The target was an archaeal JAB domain-containing protein. Its binding site combined the face of a helix, an adjacent strand, and the loop and helical turns that follow that strand. The starting design was an 81-residue minibinder.

Target sequence: MYIRKEALELILGASREIYPNEFGGMLRGTDDVIEEVLLIPGSIFGDRFASTRFDMVPIDHSIIGSVHSHPSNSFEPSGADLRYFKRLGKIHLIVRKPYGSIVDIAAYDRGGKRISLEPKNR

Starting binder sequence: SNYIEYLIAVLAIIVVKEQLIQGKISKKEAKEKLDYLRKKQKKVAKKFKNRPFSLGYSVLPAFKEERKKILKKGEKLLNEQ

Backbone model:
């Protein structure tokens, strides 16, 4: 799986800027490339990903998955995360402290299995 | 990039107003944070006059409308005596 550099920069920068609050977003793209991040407003997201009111997220076939940050140094999904991964698309990103580079991002499939994530230049 | 920094500032402004609405920070603290963020946003925004936002922060109508409500309610609270 590839991620555009602008989307990668946004995820890392947003996570750093709003720490200790969790950042959450939806991923837009193709089967092979994460192209855009659609930031979830906090009133929909709640205090954390598991509190998100996903019934308020419109149906959009270009949305391929989700992203959220952990306020810790772990990107392991919780049980609640795994349940939402099954519902929200095929690709899911978790970002950990210190939000420094792509090594702080884990990518998971719908079943919560770790998959590769690589930056794409354009 | 400068466009990404602009989007990050927009997100941070929304987060501060949400914290004010939830009572997690004071009006004074919110005003200080917003003054910093708005200054940062204005510096970057000069470079993006009339450029469309192609990196998809607010293309979903429900997210756009909810953001407007947060910004309006936060501003109202900041202006109350």
């Amino acid at each position: 799986m590839y991620i555009r550099k602008e989307a990668l920069e946004l995820i890392l920068g947003a996570s750093r800027e709003i720490y200790p609050n969790e950042f959450g977003g939806m991923l837009r793209g193709t089967d092979d490339v994460i192209e855009e991040v659609l930031l979830i407003p906090g009133s929909i997201f709640g205090d954390r990903f598991a509190s998100t009111r996903f019934d308020m997220v419109p149906i959009d076939h270009s949305i391929i998955g989700s992203v959220h940050s952990h306020p810790s140094n772990s990107f392991e999904p919780s049980g609640a995360d795994l349940r939402y991964f099954k519902r929200l698309g095929k690709i899911h990103l978790i970002v950990r402290k210190p939000y420094g580079s792509i090594v702080d991002i884990a990518a998971y499939d719908r079943g919560g299995k770790r998959i590769s994530l690589e930056p794409k230049n354009r | 990039s400068n466009y990404i920094e602009y989007l990050i500032a927009v997100l941070a402004i929304i987060v501060v107003k949400e914290q004010l609405i939830q009572g997690k920070i004071s009006k004074k603290e919110a005003k200080e944070k917003l003054d910093y963020l708005r200054k940062k946003q204005k510096k970057v925004a000069k470079k993006f006059k009339n450029r469309p936002f192609s990196l998809g922060y607010s293309v979903l109508p429900a997210f756009k409308e909810e953001r407007k409500k947060i910004l309006k309610k936060g501003e109202k609270l900041l202006n109350e005596q």

Every structure and every effect on binding reported here was computed, not measured. Each mutant of the binder was made from, and compared with, the best design up to that point, called the baseline.

## Mutant 1: L11F, V59L

The model suggested that L11F with V59L raised affinity for the target. In binder helix 1, L11 had touched target A14, I18, F23 and L39. Phenylalanine kept these partners and also reached I40 and P41, probably filling this hydrophobic patch more completely. In the binder loop, V59L gave up a contact with target L38. The contacts pointed to F11, although the mutations were not tested separately. Both were carried forward.

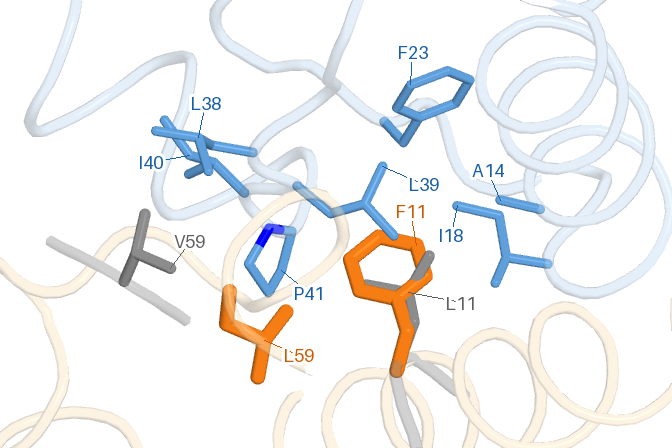
L11F and V59L near target I18, F23 and L38 to P41, with old side chains in gray, new ones in orange and target residues in blue. The close-ups each come from a single predicted structure, whose polar contacts are dashed; the text goes by what most predictions agree on, which may be fewer bonds.

## Mutant 2: F11D, L59V

After F11D and L59V, the binder was predicted to hold the target far more loosely than the baseline did. No reliable complex was obtained. L59V only restored the starting residue, so the likelier cause was a short, charged aspartate facing the hydrophobic patch, where burial would be costly. The baseline was kept.

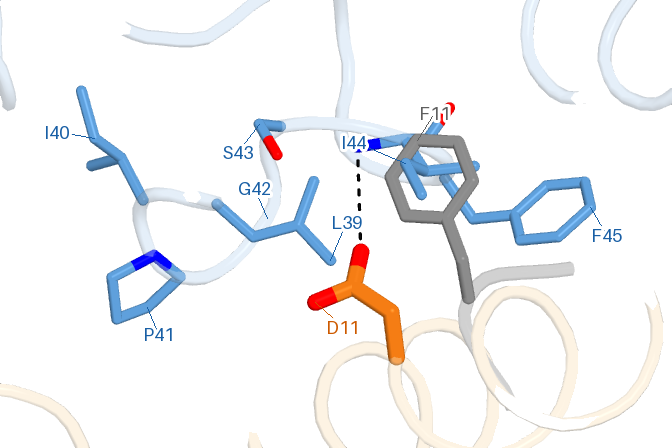
F11D with the target segment from L39 to F45.

## Mutant 3: S58G, L60D

With S58G and L60D in its loop, the binder was expected to bind more readily. S58 had only grazed the target strand, whereas G58 formed backbone hydrogen bonds with target V37 and L39. L60 had rested on target M26 and V57; D60 instead lay against L38 and I40, bonded to the L39 backbone and formed a salt bridge with R53. Glycine's flexibility may have let the two backbones pair. Both mutations entered the baseline.

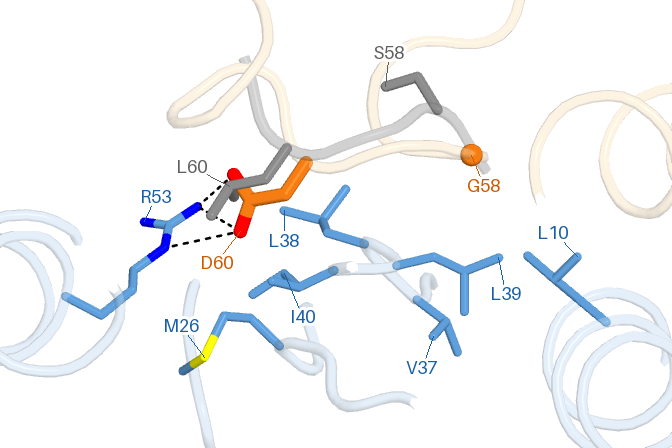
S58G and L60D beside target M26, V37 to I40 and R53.

## Mutant 4: I4T, F63I

Modelling indicated that I4T with F63I left affinity much lower than before. In helix 1, threonine still touched target E9 and L10 but no longer E6. In the loop, F63 had contacted target I40, I44, F49, T52 and R53, while isoleucine found no stable partner. Binder G58 also lost its bond to target L39. Either mutation could have contributed, and neither was retained.

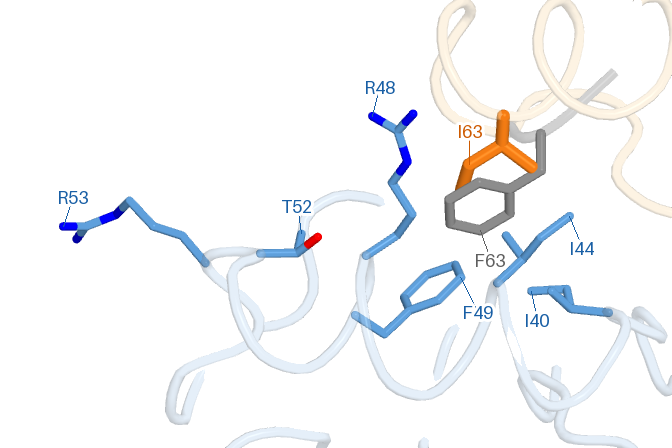
F63I among target I40, I44, F49, T52 and R53.

## Mutant 5: F11M, G58V

Following F11M and G58V, the computed hold on the target was far weaker, and the binder could not be placed with confidence. Methionine is hydrophobic but lacks the flat ring that had covered the patch around target F23. Branched valine may also have prevented the loop from approaching the target strand as it had with glycine. The pair was discarded.

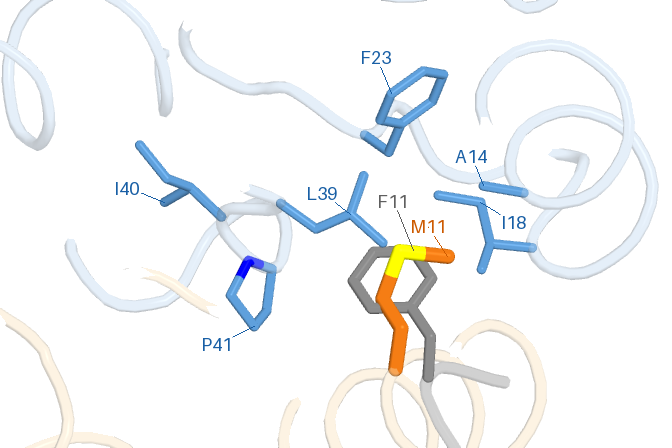
F11M with target A14, I18, F23 and L39 to P41.

## Mutant 6: L7W, A12G

Carrying L7W and A12G in helix 1, the binder was predicted to bind less readily. L7 had only brushed target L10, and the bulkier tryptophan made no lasting contact. A12 had leaned on target E17, which glycine scarcely reached. Binder E18 also lost a hydrogen bond to the target S43 backbone. Glycine tends to destabilize helices, which may have contributed. The baseline stood.

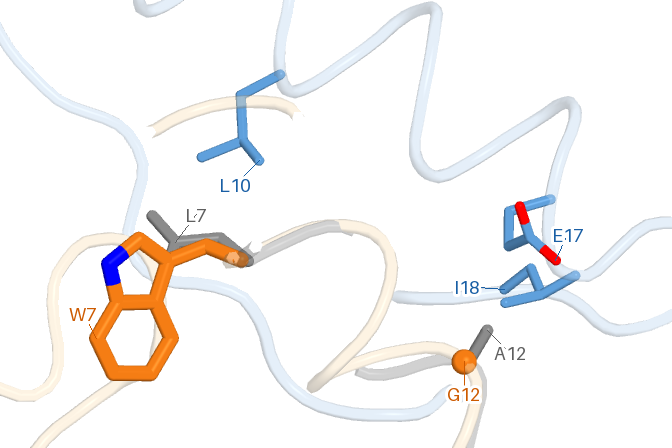
L7W and A12G opposite target L10, E17 and I18.

## Mutant 7: D60N, E66D

The model suggested that D60N with E66D left affinity about where it was. N60 lost the salt bridge to target R53 but kept the backbone bond to L39 and the contacts with L38 and I40. In helix 3, E66D exchanged a salt bridge with target R48 for one with R53. A charge at binder position 60 thus appeared dispensable, although the new bridge may have compensated. Neither mutation was adopted.

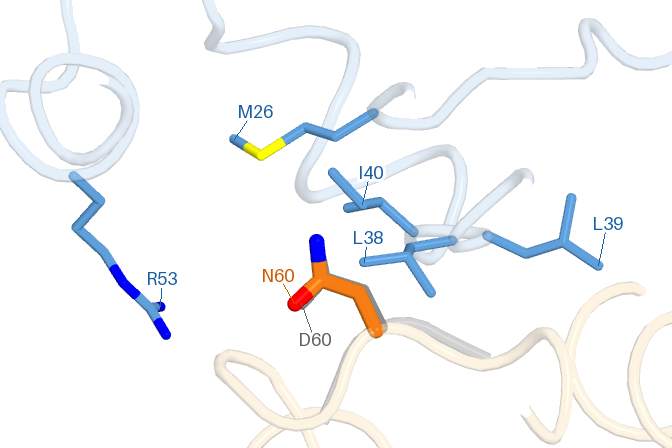
D60N beside target L38, L39, I40 and R53.

## Mutant 8: L37F, K40V

After L37F and K40V, the modelled binder held the target more loosely. Both helix 2 positions had engaged target E17, L37 through packing and K40 through a salt bridge. Phenylalanine barely reached that glutamate, and valine, short and uncharged, made no stable contact. Weaker engagement of target E17 plausibly explained the result, and the baseline was unchanged.

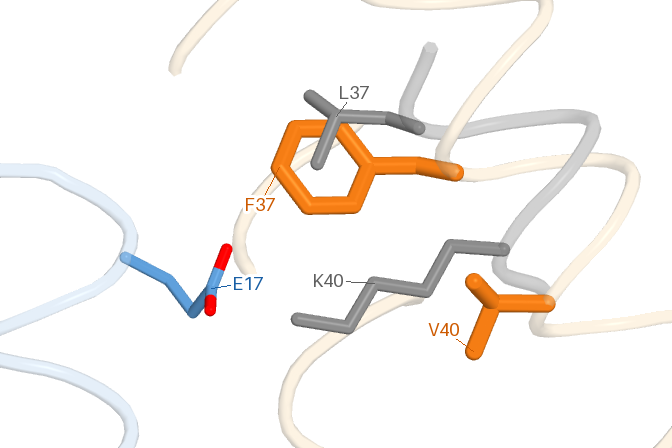
L37F and K40V with target E17.

## Mutant 9: Y36H, D60V

With Y36H and D60V, the binder was expected to bind less readily. Y36, in helix 2, had only a marginal contact with target E17 to lose. D60V removed the packing against target L38 and I40, the backbone bond to L39 and the bridge to R53. The binder shifted, and its G58 also released target L39. Valine may have suited the paired loop's shape poorly. Both mutations were dropped.

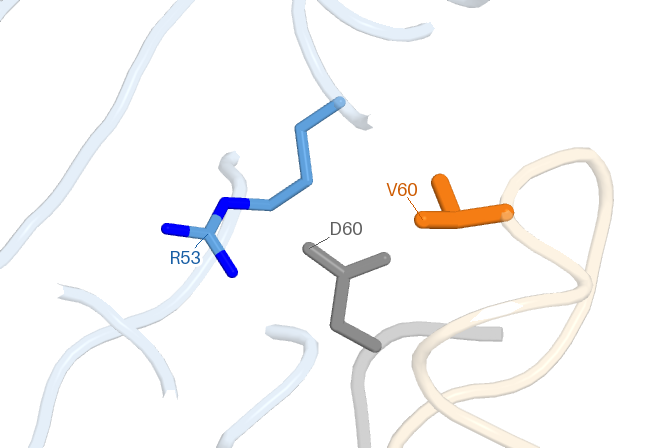
D60V near target R53, with the old binder laid onto the new pose.

## Mutant 10: A12I, A62M

The calculations put affinity much lower after A12I and A62M. In helix 1, isoleucine kept target E17 and added I18. In the loop, methionine reached target V57, whereas alanine had skimmed T52 and R53. Meanwhile, binder V15 and Q19 lost their contacts with target N21. The larger side chains may have disturbed the seating of helix 1, but the contacts did not fully explain so large a decline. The baseline was retained.

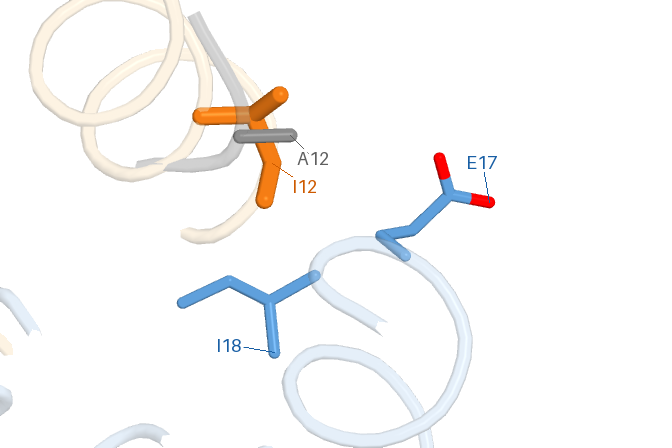
A12I beside target E17 and I18.

## Mutant 11: F11P, I70K

Once F11P and I70K were introduced, the predicted grip was far looser, and no dependable binding arrangement emerged. Proline removed the aromatic ring from the hydrophobic patch and, lacking a backbone NH, probably distorted helix 1. In helix 3, lysine placed a charge where I70 had rested against target I44. Neither mutation was kept.

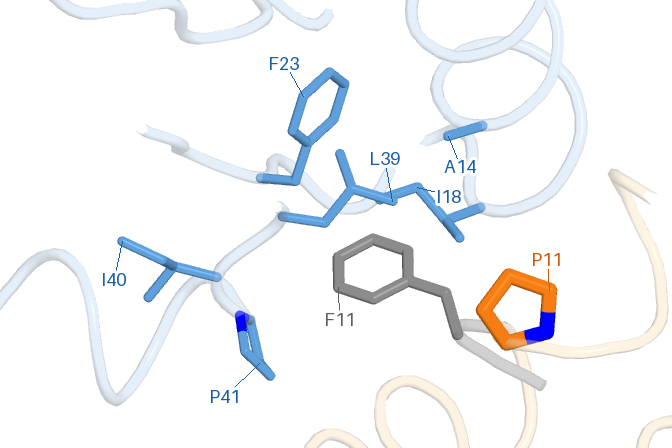
F11P laid onto the earlier design's pose, near target A14, I18, F23 and L39 to P41.

## Mutant 12: F11L, P61K

Bearing F11L and P61K, the binder was predicted to bind far less readily. Leucine kept target I18, F23 and L39 but fell short of I40 and P41. In the loop, lysine lost the contact that P61 had made with target L38. The binder moved, and its G58 no longer bonded to target L39. Shorter reach and a less rigid loop may both have mattered. The pair was set aside.

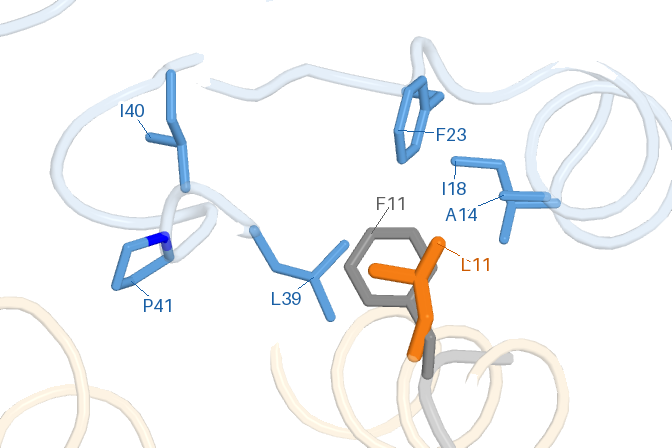
F11L among target I18, F23, L39, I40 and P41.

## Mutant 13: I4N, E18I

The model suggested that I4N with E18I lowered affinity. N4 hydrogen-bonded to the target E6 backbone and still touched L10, but no longer packed against E6 or E9. Farther along helix 1, E18 had hydrogen-bonded to both the backbone and side chain of target S43. Isoleucine, whose side chain cannot form such bonds, touched target P41 and I44 instead. The new contacts apparently did not offset the losses, and the baseline stood.

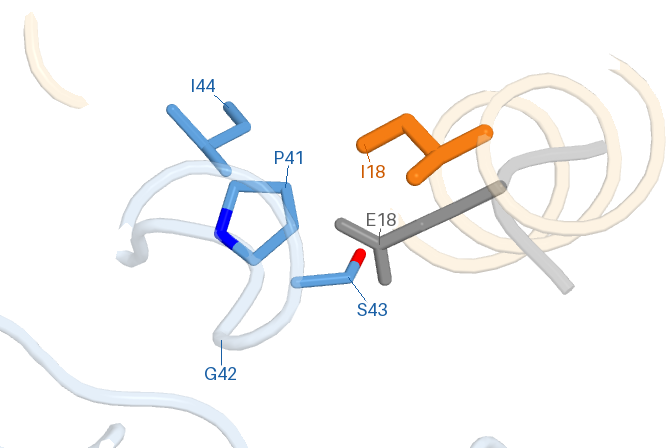
E18I beside target P41, G42, S43 and I44.

## Mutant 14: G58L, E66K

After G58L and E66K, the computed hold on the target was much looser. L58 made neither of glycine's backbone bonds with target V37 and L39, and binder D60 also lost its backbone bond as the pose changed. E66K replaced a salt bridge to target R48 with a like charge and barely reached I44. Both strand unpairing and charge repulsion were plausible causes. The mutant was not carried forward.

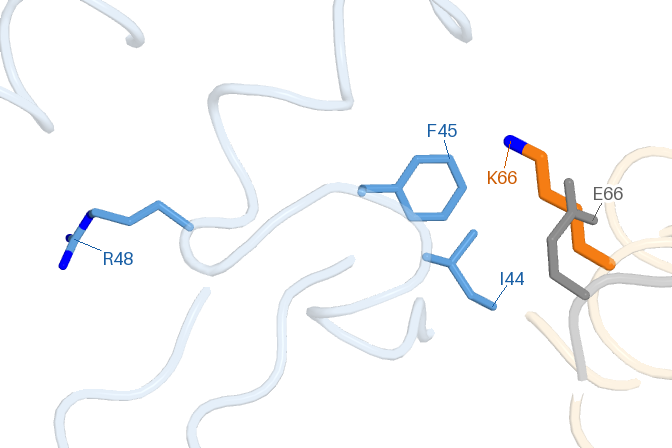
E66K with target I44, F45 and R48.

## Mutant 15: Y3Q, L7A

With Y3Q and L7A in helix 1, the binder was expected to bind more readily. Position 3 had no stable target contact before or after, and position 7 only grazed target L10 in either form. Binder L59 lost its packing against target L39, and binder E66 its salt bridge to target R48. The contacts therefore did not explain the gain. Both mutations joined the baseline.

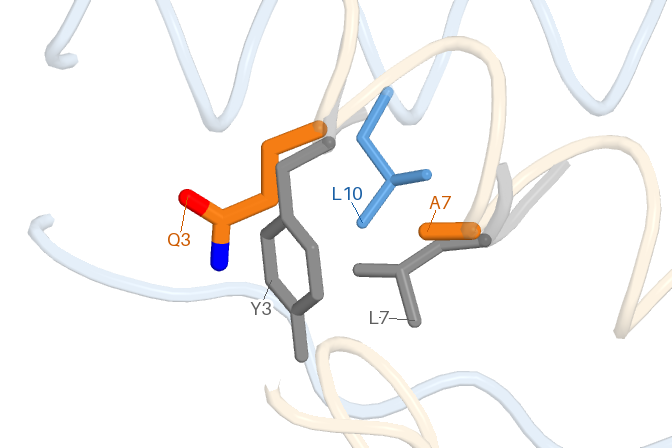
Y3Q and L7A with target L10.

## Mutant 16: L59Y, E66R

Modelling indicated that L59Y with E66R left affinity far lower. L59 had only skimmed the target strand, while tyrosine lay against target R28 and L38. Arginine largely lost the contact of E66 with target I44. The binder shifted, and its D60 lost the backbone bond to target L39. The tyrosine may have displaced the loop, or the arginine may have been repelled by target R48 and R53. The baseline was kept.

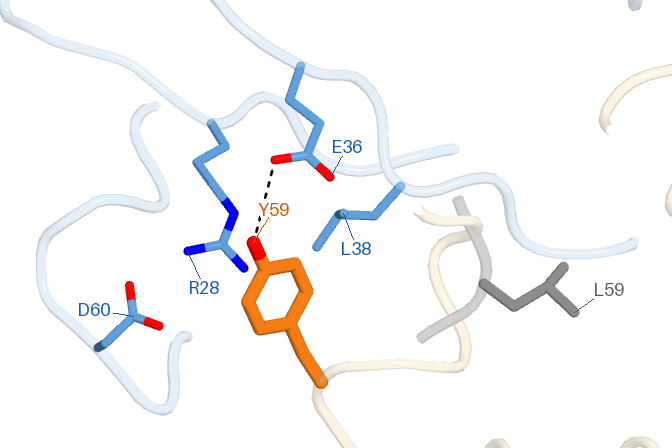
L59Y near target R28, E36 and L38, with the old binder laid onto the new pose.

## Mutant 17: I4V, V10S

Following I4V and V10S, the binder was predicted to hold the target about as tightly as the baseline did. V4 preserved the contacts with target E6, E9 and L10, suggesting that a smaller nonpolar side chain sufficed. Binder position 10, also in helix 1, had no lasting target contact as valine or serine. The mutations were not adopted.

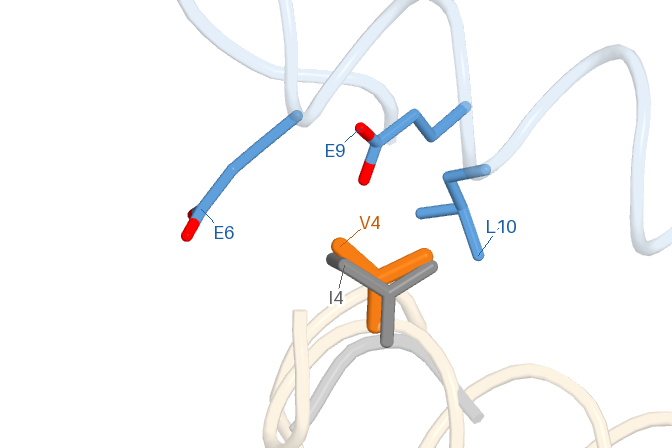
I4V against target E6, E9 and L10.

## Mutant 18: I8H, E18S

Carrying I8H and E18S, the binder was expected to bind far less readily, and its position on the target became uncertain. In helix 1, I8 had lain against target G13, A14 and E17, a close fit that a polar ring might not reproduce. Serine was probably too short to replace the hydrogen bonds from E18 to target S43. Neither mutation was retained.

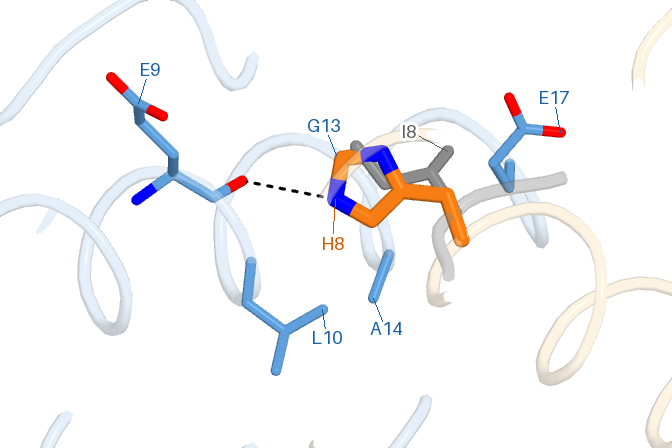
I8H opposite target L10, G13, A14 and E17.

## Mutant 19: I4V, F63T

The model suggested that I4V with F63T left affinity essentially unchanged. V4 again kept its contacts. T63 retained target I40, I44 and F49 but lost T52 and R53, while binder A62 and R67 gained contacts with target R53 and P41, respectively. An aromatic ring at position 63 thus seemed unnecessary in this background, and its removal alone might not explain mutant 4. The baseline remained in place.

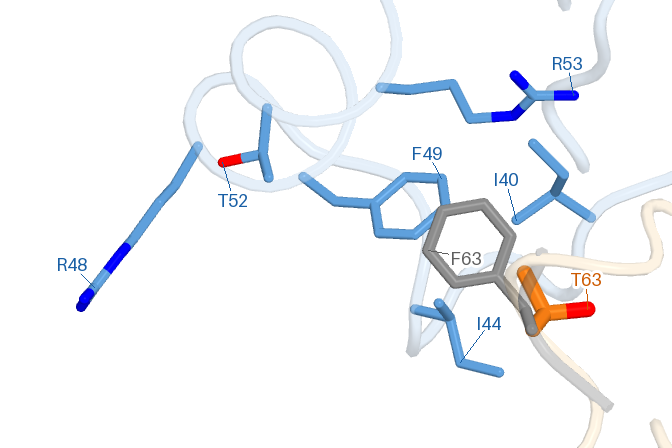
F63T among target I40, I44, F49, T52 and R53.

## Final design and target preferences

The best design was mutant 15, which carried Y3Q, L7A, L11F, S58G, V59L and L60D. Its interface was modelled with confidence, and its predicted binding was far stronger than that of the starting design.

Final binder sequence: SNQIEYAIAVFAIIVVKEQLIQGKISKKEAKEKLDYLRKKQKKVAKKFKNRPFSLGYGLDPAFKEERKKILKKGEKLLNEQ

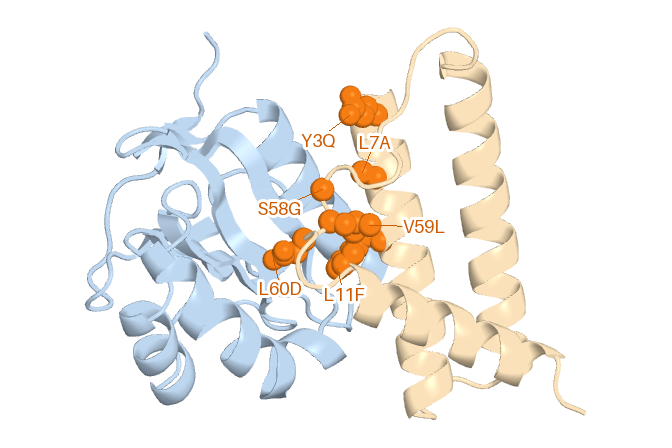
The final complex, with the target in pale blue, the binder in pale orange and side chains that differ from the start as orange spheres.

Because mutations came in pairs, preferences at single positions remained inferences. In binder helix 1, the predictions favored phenylalanine at 11, spanning the hydrophobic patch from target A14, I18 and F23 to L39, I40 and P41. They also favored isoleucine or valine at 4, isoleucine at 8 against the target helix, and glutamate at 18 bonded to target S43. In helix 2, they favored L37 and K40 around target E17.

In the binder loop, the predictions favored backbone pairing with target L39, with glycine at 58, aspartate or asparagine at 60, and proline at 61. Position 63 accepted phenylalanine or threonine against target I40, I44 and F49, and position 66 in helix 3 accepted either acidic residue.

The predictions argued against replacing F11, placing larger side chains at 58 or valine at 60, introducing polar residues at 4 or 8, and putting a positive charge at 66. Added bulk at 12 and 62, or tyrosine at 59, made new contacts but accompanied the loss of existing ones and much weaker predicted binding.